The target was an anti-sigma factor antagonist, and the binder was a 118-residue nanobody. The site on the target consisted of helices and adjoining loops, mixing aliphatic side chains with glycines and polar or charged residues.

Target sequence: MDIKVHVRESDDDAYVVELGGEIDVYTSPKVKDAITELIDQGHYNLVINLEKVRYIDSTGLGVLIGGLKRVREHGGTVNLVCTNPQIKKIFDITGLVKIFGIYDDETGAQKAFA

Starting nanobody: QVQLVETGGGLVQPGGSLKLSCAASGSISSLLLMGWYRQAPGKQRELVATMYIEDFIYSEDSVKGRFTISRDNAKNTVYLQMNSLKPEDTAVYYCNAIKLDRTLERYWGQGTQVTVSS

Computed backbone of the complex, before any changes:
């Protein structure tokens, strides 16, 4: 199963990483590379759009946590867009709702950088 | 399988300190997190502090500045240093872990009682 990764700049100097498919041990390197490339380019306010993600395991969660740590070292953050209740539940049971901003759409996630 | 063994609970006076330990064994090289929950009488179990991979830490506001979570990776042990203890900290403290793999399986210790009373 492959993962689709689309990176774009938003209107508020934030970058959006749009993901589609399943995030697991086989696909998470592609996600990690996209996030790392943005950080290496000096972009520290990231929105990870999980709307089209139907599955994420702890490997994928580890990639998100690592990205959050990296951007926070530069004063930025990672906000998530997630509408799938099953995916939201994973963030609830792991306690990640306490460290990630999770929003229903990109507008909310982008406004949180202000 | 992951097994968690907690130690360090006990009775202390308000203002006192305790250090809890949670040693993990089994398939532990791939844990996403280890952390502490507590459950006071008549209340739901609540998160206290978590150590995620990459040494990312979360602590509840009610314990920030008083409780410190730390980890010894060589021993696969997570600690909760509890200072300035208050009667409202009285609870059973549970160690928790989640595996970093496709299962996301959650593991609990048996719990250790912390009682803060004059």
């Amino acid at each position: 199963m492959d993962i689709k990764v689309h990176v774009r700049e938003s209107d508020d100097d934030a970058y959006v990483v749009e993901l589609g498919g399943e995030i697991d041990v086989y696909t998470s390197p592609k996600v990690k590379d996209a996030i790392t490339e943005l950080i290496d380019q000096g972009h520290y306010n990231l929105v990870i759009n999980l709307e089209k993600v139907r599955y994420i395991d702890s490997t994928g969660l580890g990639v998100l946590i690592g990205g959050l740590k990296r951007v926070r070292e530069h004063g930025g953050t990672v906000n998530l867009v997630c509408t799938n209740p099953q995916i939201k539940k994973i963030f609830d049971i792991t306690g990640l709702v306490k460290i990630f901003g999770i929003y229903d759409d990109e507008t909310g996630a982008q406004k949180a950088f202000a | 399988q992951v097994q968690l063994v907690e130690t360090g609970g006990g009775l202390v006076q308000p203002g006192g300190s305790l250090k809890l330990s949670c040693a993990a064994s089994g398939s532990i090289s791939s844990l996403l997190l280890m952390g502490w929950y507590r459950q006071a009488p008549g209340k739901q179990r609540e998160l206290v502090a978590t150590m995620y991979i990459e040494d990312f830490i979360y602590s509840e506001d009610s314990v920030k500045g008083r409780f410190t979570i730390s980890r010894d990776n060589a021993k696969n042990t997570v600690y909760l240093q509890m200072n300035s203890l208050k009667p409202e900290d009285t609870a059973v403290y549970y160690c928790n872990a989640i595996k970093l793999d496709r299962t996301l399986e959650r593991y609990w210790g048996q719990g250790t009682q912390v009682t803060v009373s004059s």

All structures and outcomes were computed from predicted complexes, and none was measured. Numbering runs sequentially along each chain and follows no antibody scheme. Residues belong to the binder unless assigned to the target. Each variant was built from and compared with the incumbent, the best design up to that point.

## Variant 1

Ile53Leu and Asp55His altered CDR2, where Ile53 lay against target Gly62 and Asp55 had no stable contact. The variant was predicted to bind the target worse. Leu53 still met target Gly62 and His55 remained unengaged, so the contacts did not explain the loss.

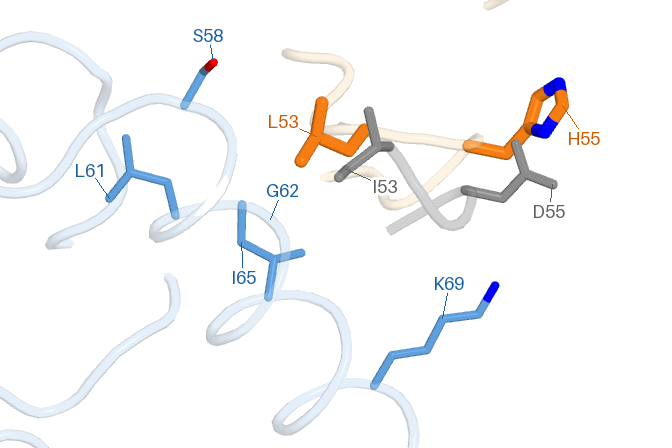
Ile53Leu and Asp55His near target Gly62, Ile65 and Lys69, with old side chains gray, new ones orange and target residues blue. Only one of the repeated predictions is pictured each time, with dashes for its possible hydrogen bonds; the text follows the consensus of the predictions, so the two can differ.

## Variant 2

Tyr52Lys and Tyr58Leu replaced two CDR2 tyrosines. Tyr52 had rested on target Ile65 and Leu96 and hydrogen-bonded to the target backbone at Thr94 and Gly95, while Tyr58 covered target Lys98 and Ile99. This variant was modelled as by far the weaker binder. It could not be placed reliably, perhaps because neither replacement supplied a broad aromatic face.

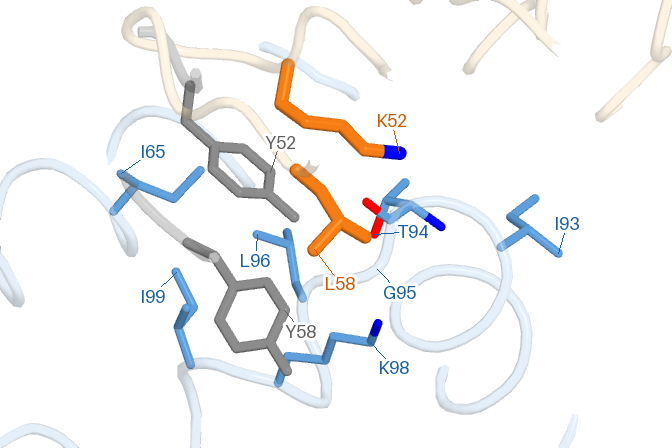
Tyr52Lys and Tyr58Leu with target Ile65, Leu96, Lys98 and Ile99.

## Variant 3

Tyr58Gln changed the residue covering target Lys98 and Ile99, and Leu104Tyr changed a CDR3 contact with target Ser58 and Ile90. Once both were introduced, the predicted interaction weakened. Gln58 kept the same partners, while Tyr104 hydrogen-bonded to the backbone of target Ile56 and touched target Leu61, Ile90, Ile93 and Thr94. These broader contacts offered no clear reason for the decline.

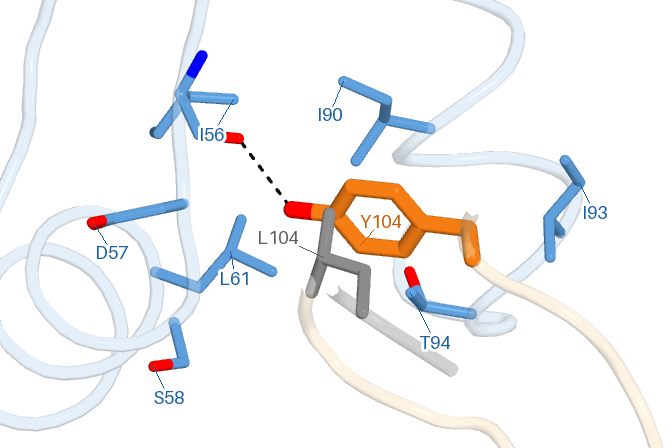
Leu104Tyr among target Ile56, Leu61, Ile90, Ile93 and Thr94.

## Variant 4

Asp55Phe replaced an unengaged CDR2 residue, and Leu104His replaced the leucine against target Ser58 and Ile90. The computed result was a loss in affinity. Phe55 only grazed target Lys69, and His104 retained target Ile90 alone. The binder shifted and Tyr52 lost its bond to target Gly95, suggesting a disturbance beyond the mutated positions.

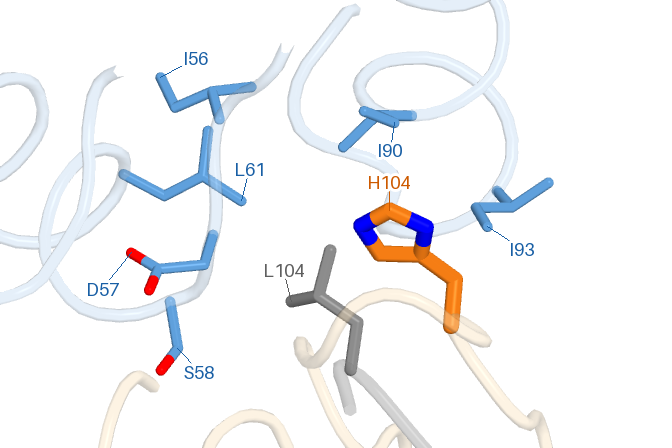
Leu104His beside target Ser58 and Ile90.

## Variant 5

Leu33Ile, Phe56Leu and Arg106Lys altered CDR1, CDR2 and CDR3, respectively. Leu33 had contacted target Thr94, Phe56 had spanned target Ile65, Leu68, Lys69, Arg72 and Ile99, and Arg106 had hydrogen-bonded to the backbone of target Ile93. With these mutations introduced, the predicted affinity rose, and the variant became the incumbent.

Ile33 scarcely reached target Thr94, Leu56 kept target Leu68, Arg72 and Ile99, and Lys106 leaned on target Ile93. Leucine may have fitted the helical surface more easily than a rigid ring, although no mutation could be credited alone.

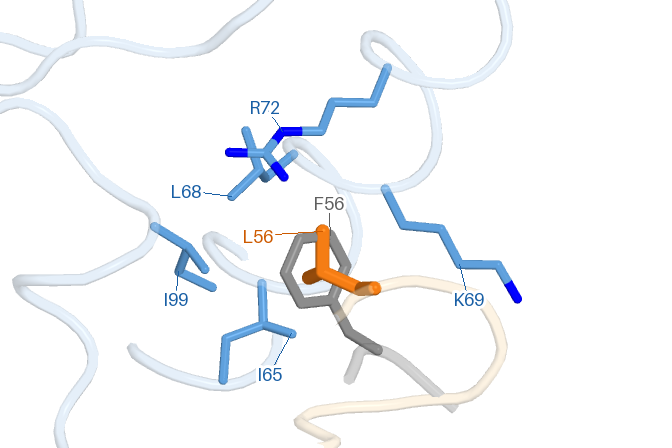
Phe56Leu with target Ile65, Leu68, Lys69, Arg72 and Ile99.

## Variant 6

Ile53Val shortened a side chain now touching target Ile65 and Lys69, while Ile98Leu reshaped a CDR3 contact with target Thr94. In the prediction, the variant looked like a better binder than the incumbent, and both mutations were carried forward. Val53 kept target Ile65, Leu98 kept target Thr94, and target Ile93 gained packing from Leu104 and a backbone hydrogen bond from Lys106. Small changes in shape may have helped CDR3 settle.

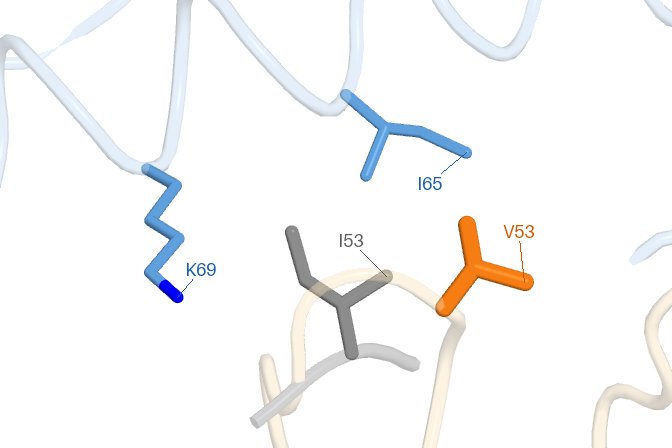
Ile53Val beside target Ile65 and Lys69.

## Variant 7

Leu56Phe was paired with Lys106Gln. Leu56 had lain across target Leu68, Lys69, Arg72 and Ile99, and Lys106 had bonded to the backbone of target Ile93. The variant was expected to bind much worse. Phe56 met target Ile65, Lys69 and Ile99, Gln106 only brushed target Ile93, and the Glu54 backbone lost its hydrogen bond to target Lys69. The ring may have displaced CDR2 while the glutamine loosened CDR3.

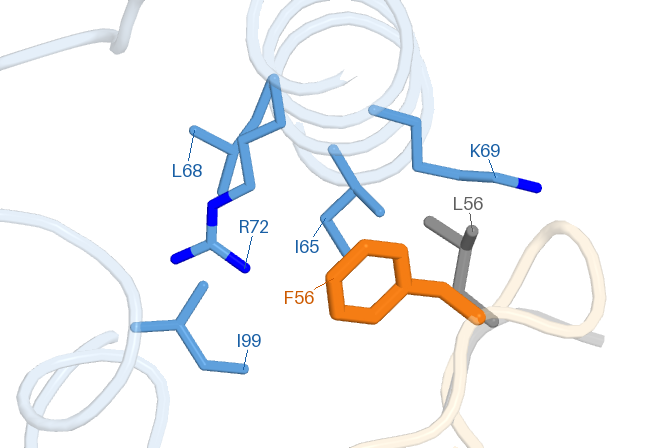
Leu56Phe near target Ile65, Lys69 and Ile99, with the old binder superimposed on the new pose.

## Variant 8

Leu56Tyr enlarged the leucine on target Leu68, Lys69, Arg72 and Ile99, and Leu100Phe enlarged a CDR3 contact with target Ser58 and Leu61. Against the incumbent, this was computed to be a far weaker binder. Tyr56 hydrogen-bonded to target Arg72 and Phe100 kept both partners, but Leu104 left target Thr94 and Lys106 lost its bond to target Ile93. The added bulk possibly unseated CDR3.

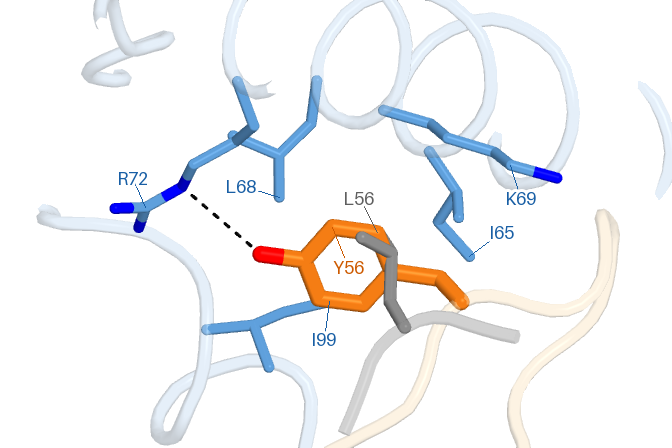
Leu56Tyr with target Ile65, Leu68, Lys69, Arg72 and Ile99.

## Variant 9

Leu98Ile and Leu100Ile exchanged two CDR3 leucines for their isomer. The first had touched target Thr94, and the second target Ser58 and Leu61. After the exchange, the modelled interaction weakened. Ile98 stayed on target Thr94, Ile100 traded target Leu61 for that same threonine, and the Lys106 hydrogen bond disappeared. Branching closer to the backbone may have suited this loop less well.

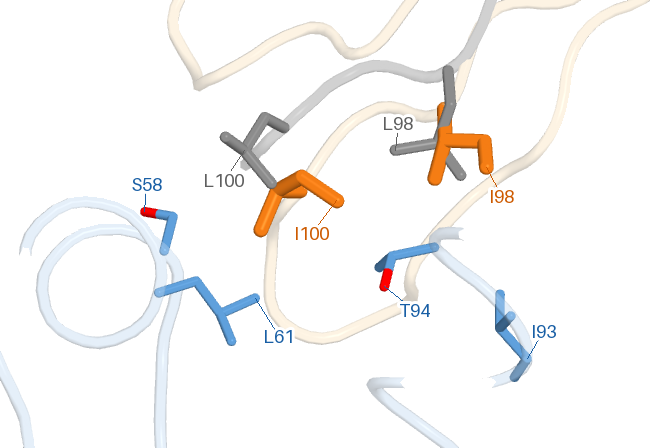
Leu100Ile and Leu98Ile near target Ser58, Leu61 and Thr94.

## Variant 10

Ile57Phe and Tyr58His in CDR2 accompanied Asp101Phe in CDR3. Tyr58 had rested on target Lys98, whereas Ile57 only skimmed target Arg72 and Ile99, as Asp101 did target Ser58. The prediction was a large loss in affinity. His58 retained target Lys98, but neither phenylalanine found more than a glancing contact, and framework Leu47 left that lysine. The new rings probably added bulk without useful burial.

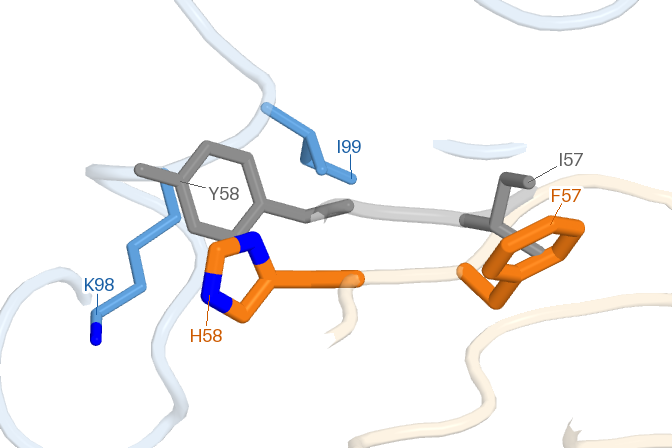
Tyr58His and Ile57Phe beside target Lys98 and Ile99.

## Variant 11

Leu56Asp put a charge where leucine met target Leu68, Lys69, Arg72 and Ile99, and Asp101Asn neutralized a residue just reaching target Ser58. With both introduced, the predicted affinity fell sharply. No dependable binding arrangement emerged. Despite the nearby positive charges, this target patch probably favored a nonpolar partner, since lysine and arginine also present hydrocarbon stems.

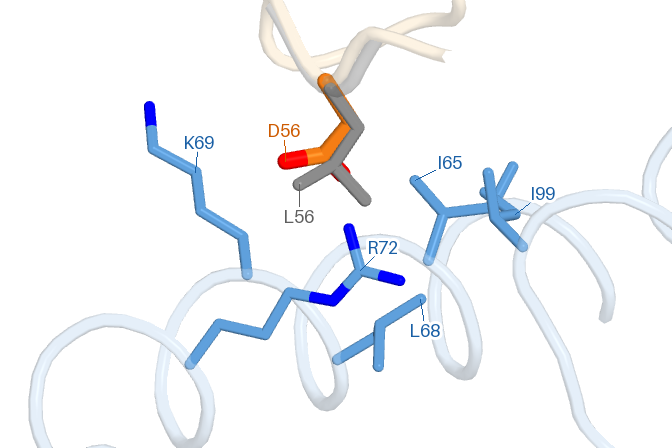
Leu56Asp near target Leu68, Lys69, Arg72 and Ile99, with the variant superimposed on the earlier design's pose.

## Variant 12

Tyr52Arg was combined with Ile57Phe and Asp101Asn. Tyr52 had hydrogen-bonded to the backbone of target Gly95 and lain against target Gly95, Leu96 and Ile99, while the other two residues made marginal contacts. As modelled, the variant looked like a much worse binder. Its position on the target was uncertain, consistent with a need for tyrosine at position 52.

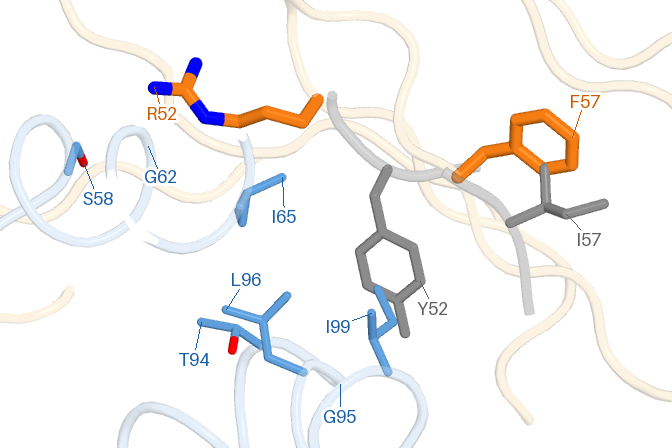
Tyr52Arg and Ile57Phe with target Ile65, Gly95, Leu96 and Ile99.

## Variant 13

Val53Arg replaced a compact contact with target Ile65, and Asp101Glu lengthened the residue skimming target Ser58. The variant was predicted to bind far worse. Arg53 only brushed target Ser58 and Gly62, although the Glu101 backbone gained a hydrogen bond to target Tyr55. A long, charged side chain was probably a poor substitute for valine's nonpolar packing.

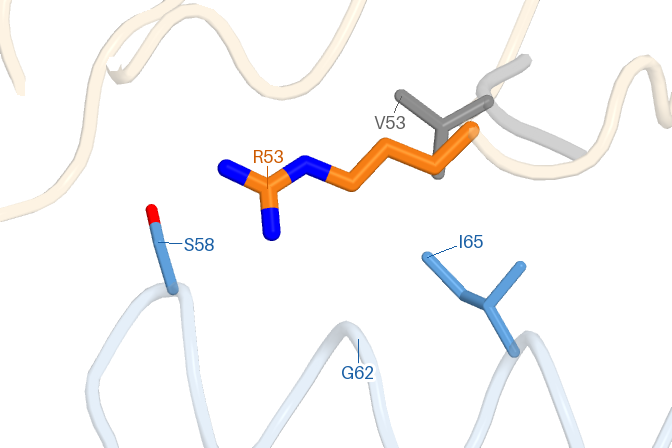
Val53Arg near target Ser58, Gly62 and Ile65.

## Variant 14

Glu54Tyr, Leu104Asn and Lys106Ile were introduced together. The Glu54 backbone in CDR2 had bonded to target Lys69, Leu104 had covered target Ile93 and Thr94, and Lys106 had bonded to the backbone of target Ile93. This variant was expected to be much the weaker binder.

The nanobody shifted, with Tyr54 keeping the backbone bond and adding target Gly62, Ile65 and Gly66. Asn104 moved to target Ile90, and Ile106 touched target Ile93 without a hydrogen bond. Disruption of CDR3 may have outweighed the added packing.

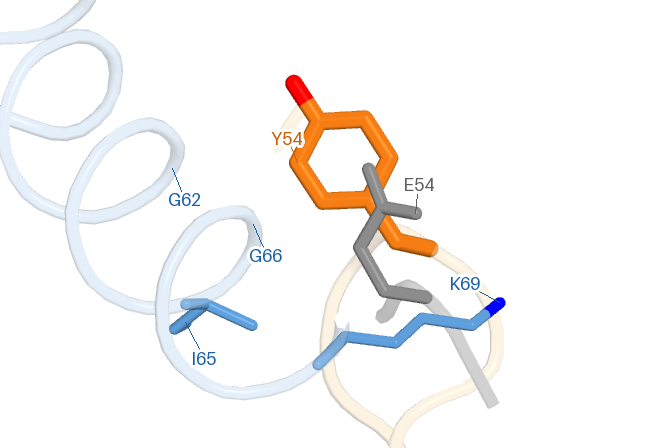
Glu54Tyr with target Gly62, Ile65, Gly66 and Lys69.

## Variant 15

Ile33Leu restored the original CDR1 residue, and Asp101Gly removed a CDR3 side chain. Ile33 and Asp101 had only grazed target Thr94 and Ser58, respectively. Once both mutations were introduced, the predicted interaction strengthened, and the variant became the incumbent.

Leu33 settled against target Thr94, the Gly101 backbone hydrogen-bonded to target Tyr55, and Leu32 gained target Ser58, Leu61 and Thr94. Glycine's flexibility may have eased the CDR3 turn while leucine improved the CDR1 fit, but their contributions were not separated.

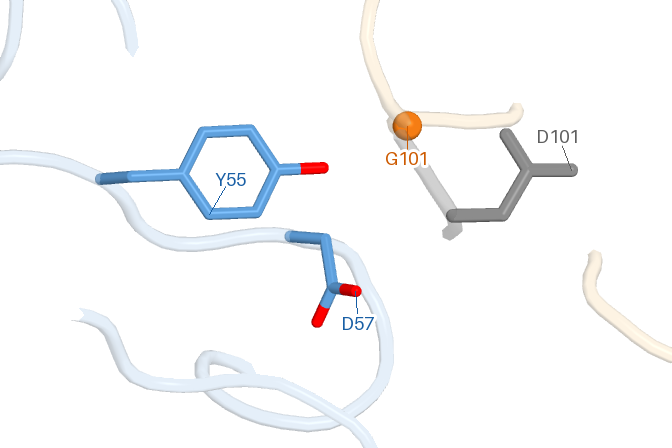
Asp101Gly beside target Tyr55 and Asp57, with the old binder superimposed on the new pose.

## Variant 16

Asp55Leu, Leu56Tyr and Leu98Trp altered CDR2 and CDR3. Asp55 had scarcely reached target Lys69, Leu56 now lay on target Ile65 and Ile99, and Leu98 met target Thr94. The computed outcome was a large loss in affinity. Leu55 stayed peripheral, Tyr56 contacted target Ile65, Leu68 and Lys69, and Trp98 added target Ile93. Tyr52 lost its hydrogen bonds to the target backbone, suggesting that the larger rings disturbed its seating.

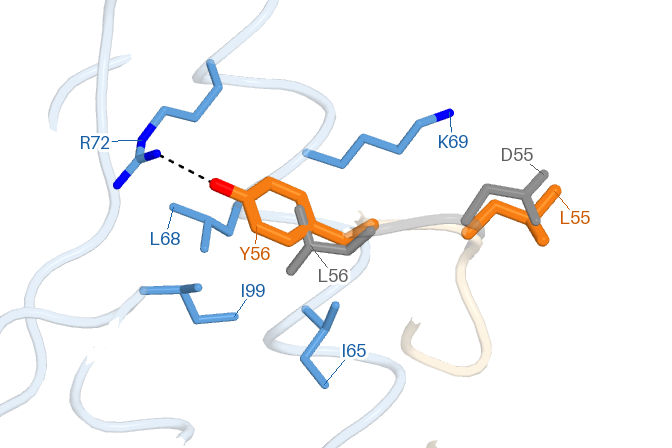
Leu56Tyr and Asp55Leu near target Ile65, Leu68 and Lys69.

## Variant 17

Ser30Thr and Leu32Trp in CDR1 accompanied Leu104Gln. Ser30 had skimmed target Ser58, Leu32 had covered target Ser58, Leu61 and Thr94, and Leu104 had touched target Ile93. With these mutations, the modelled affinity fell steeply. Neither Thr30 nor Trp32 held a stable contact, and Gln104 only brushed target Ile93. Tryptophan was probably too large for its space, and glutamine too polar for its partner.

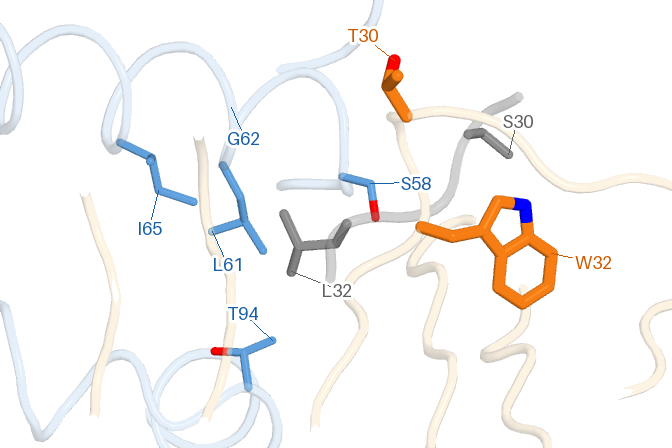
Leu32Trp and Ser30Thr with target Ser58, Leu61 and Thr94.

## Variant 18

Leu32Lys, Tyr52His and Leu56Phe were combined. Leu32 had met target Ser58, Leu61 and Thr94, and Leu56 had met target Ile65 and Ile99. Tyr52 had contacted target Ile65, Leu96 and Ile99 while bonding to the target backbone. In the prediction, the variant looked like a far worse binder. It had no reliable placement, possibly because histidine lacked tyrosine's reach and lysine brought charge to a largely nonpolar contact.

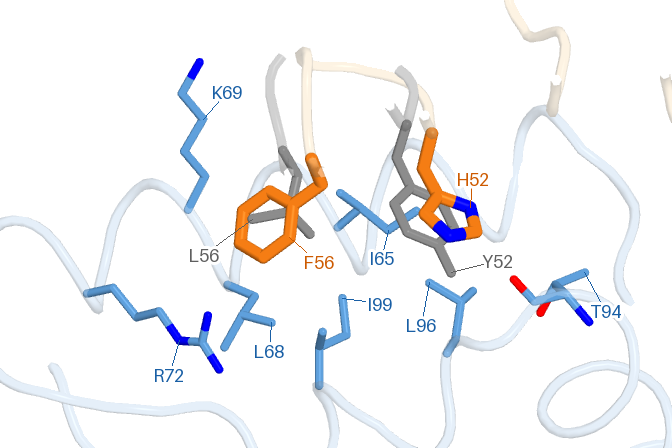
Tyr52His and Leu56Phe among target Ile65, Thr94, Leu96 and Ile99.

## Variant 19

Leu56Phe and Gly101Asp restored two starting residues. Leu56 had rested on target Ile65 and Ile99, and the Gly101 backbone had bonded to target Tyr55. The variant was predicted to bind worse. Phe56 added target Leu68 and Lys69, but Asp101 only grazed target Tyr55 and Asp57, and Tyr52 lost its bond to target Gly95. The extra packing apparently did not repay the lost hydrogen bonds.

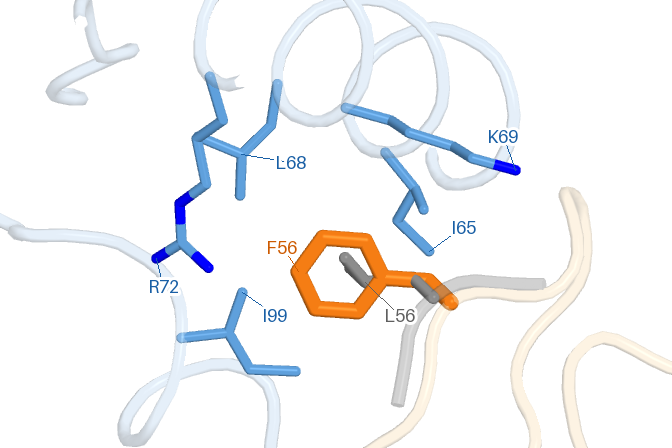
Leu56Phe with target Ile65, Leu68, Lys69 and Ile99.

## The resulting design

Variant 15 was the best design overall and was predicted to bind far better than the starting nanobody. It carried Ile53Val, Phe56Leu, Ile98Leu, Asp101Gly and Arg106Lys, with position 33 returned to leucine.

Final sequence: QVQLVETGGGLVQPGGSLKLSCAASGSISSLLLMGWYRQAPGKQRELVATMYVEDLIYSEDSVKGRFTISRDNAKNTVYLQMNSLKPEDTAVYYCNALKLGRTLEKYWGQGTQVTVSS

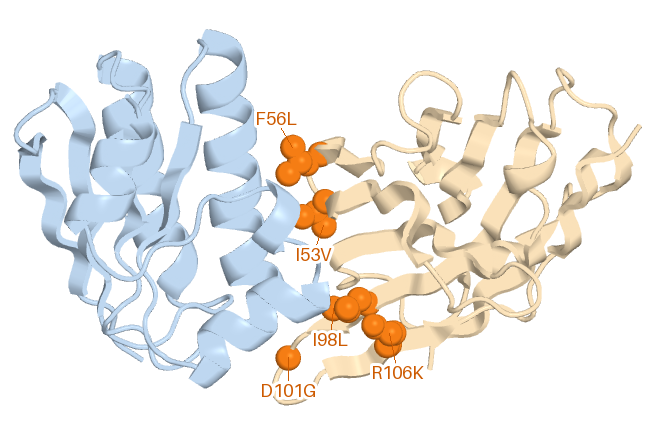
The whole final complex, with the target pale blue, the binder pale orange and side chains differing from the start as orange spheres.

Because every variant combined mutations, preferences at single positions remained inferences. The predictions most clearly favored Tyr52, whose ring lay on target Ile65, Leu96 and Ile99 while it hydrogen-bonded to the target backbone at Thr94 and Gly95. Every variant lacking it lost a reliable placement. Nearby, Tyr58 covered target Lys98 and Ile99, framework Glu60 formed a salt bridge with target Lys98, and the Glu54 backbone bonded to target Lys69.

Around this core, the predictions favored modest aliphatic side chains: Val53 and Leu56 against target Ile65, Leu32, Leu33 and Leu98 around target Thr94, and Leu100 and Leu104 at target Ile90 and Ile93. They also favored glycine at position 101, within a CDR3 stretch whose backbone bonded to target Tyr55 and Ser58. They disfavored variants with aromatic rings at positions 32, 56, 98 or 100, charges at 32, 52, 53 or 56, or polar replacements at 104. Additional contacts alone did not improve predicted binding, which tended to favor compact packing that preserved the hydrogen bonding of Tyr52.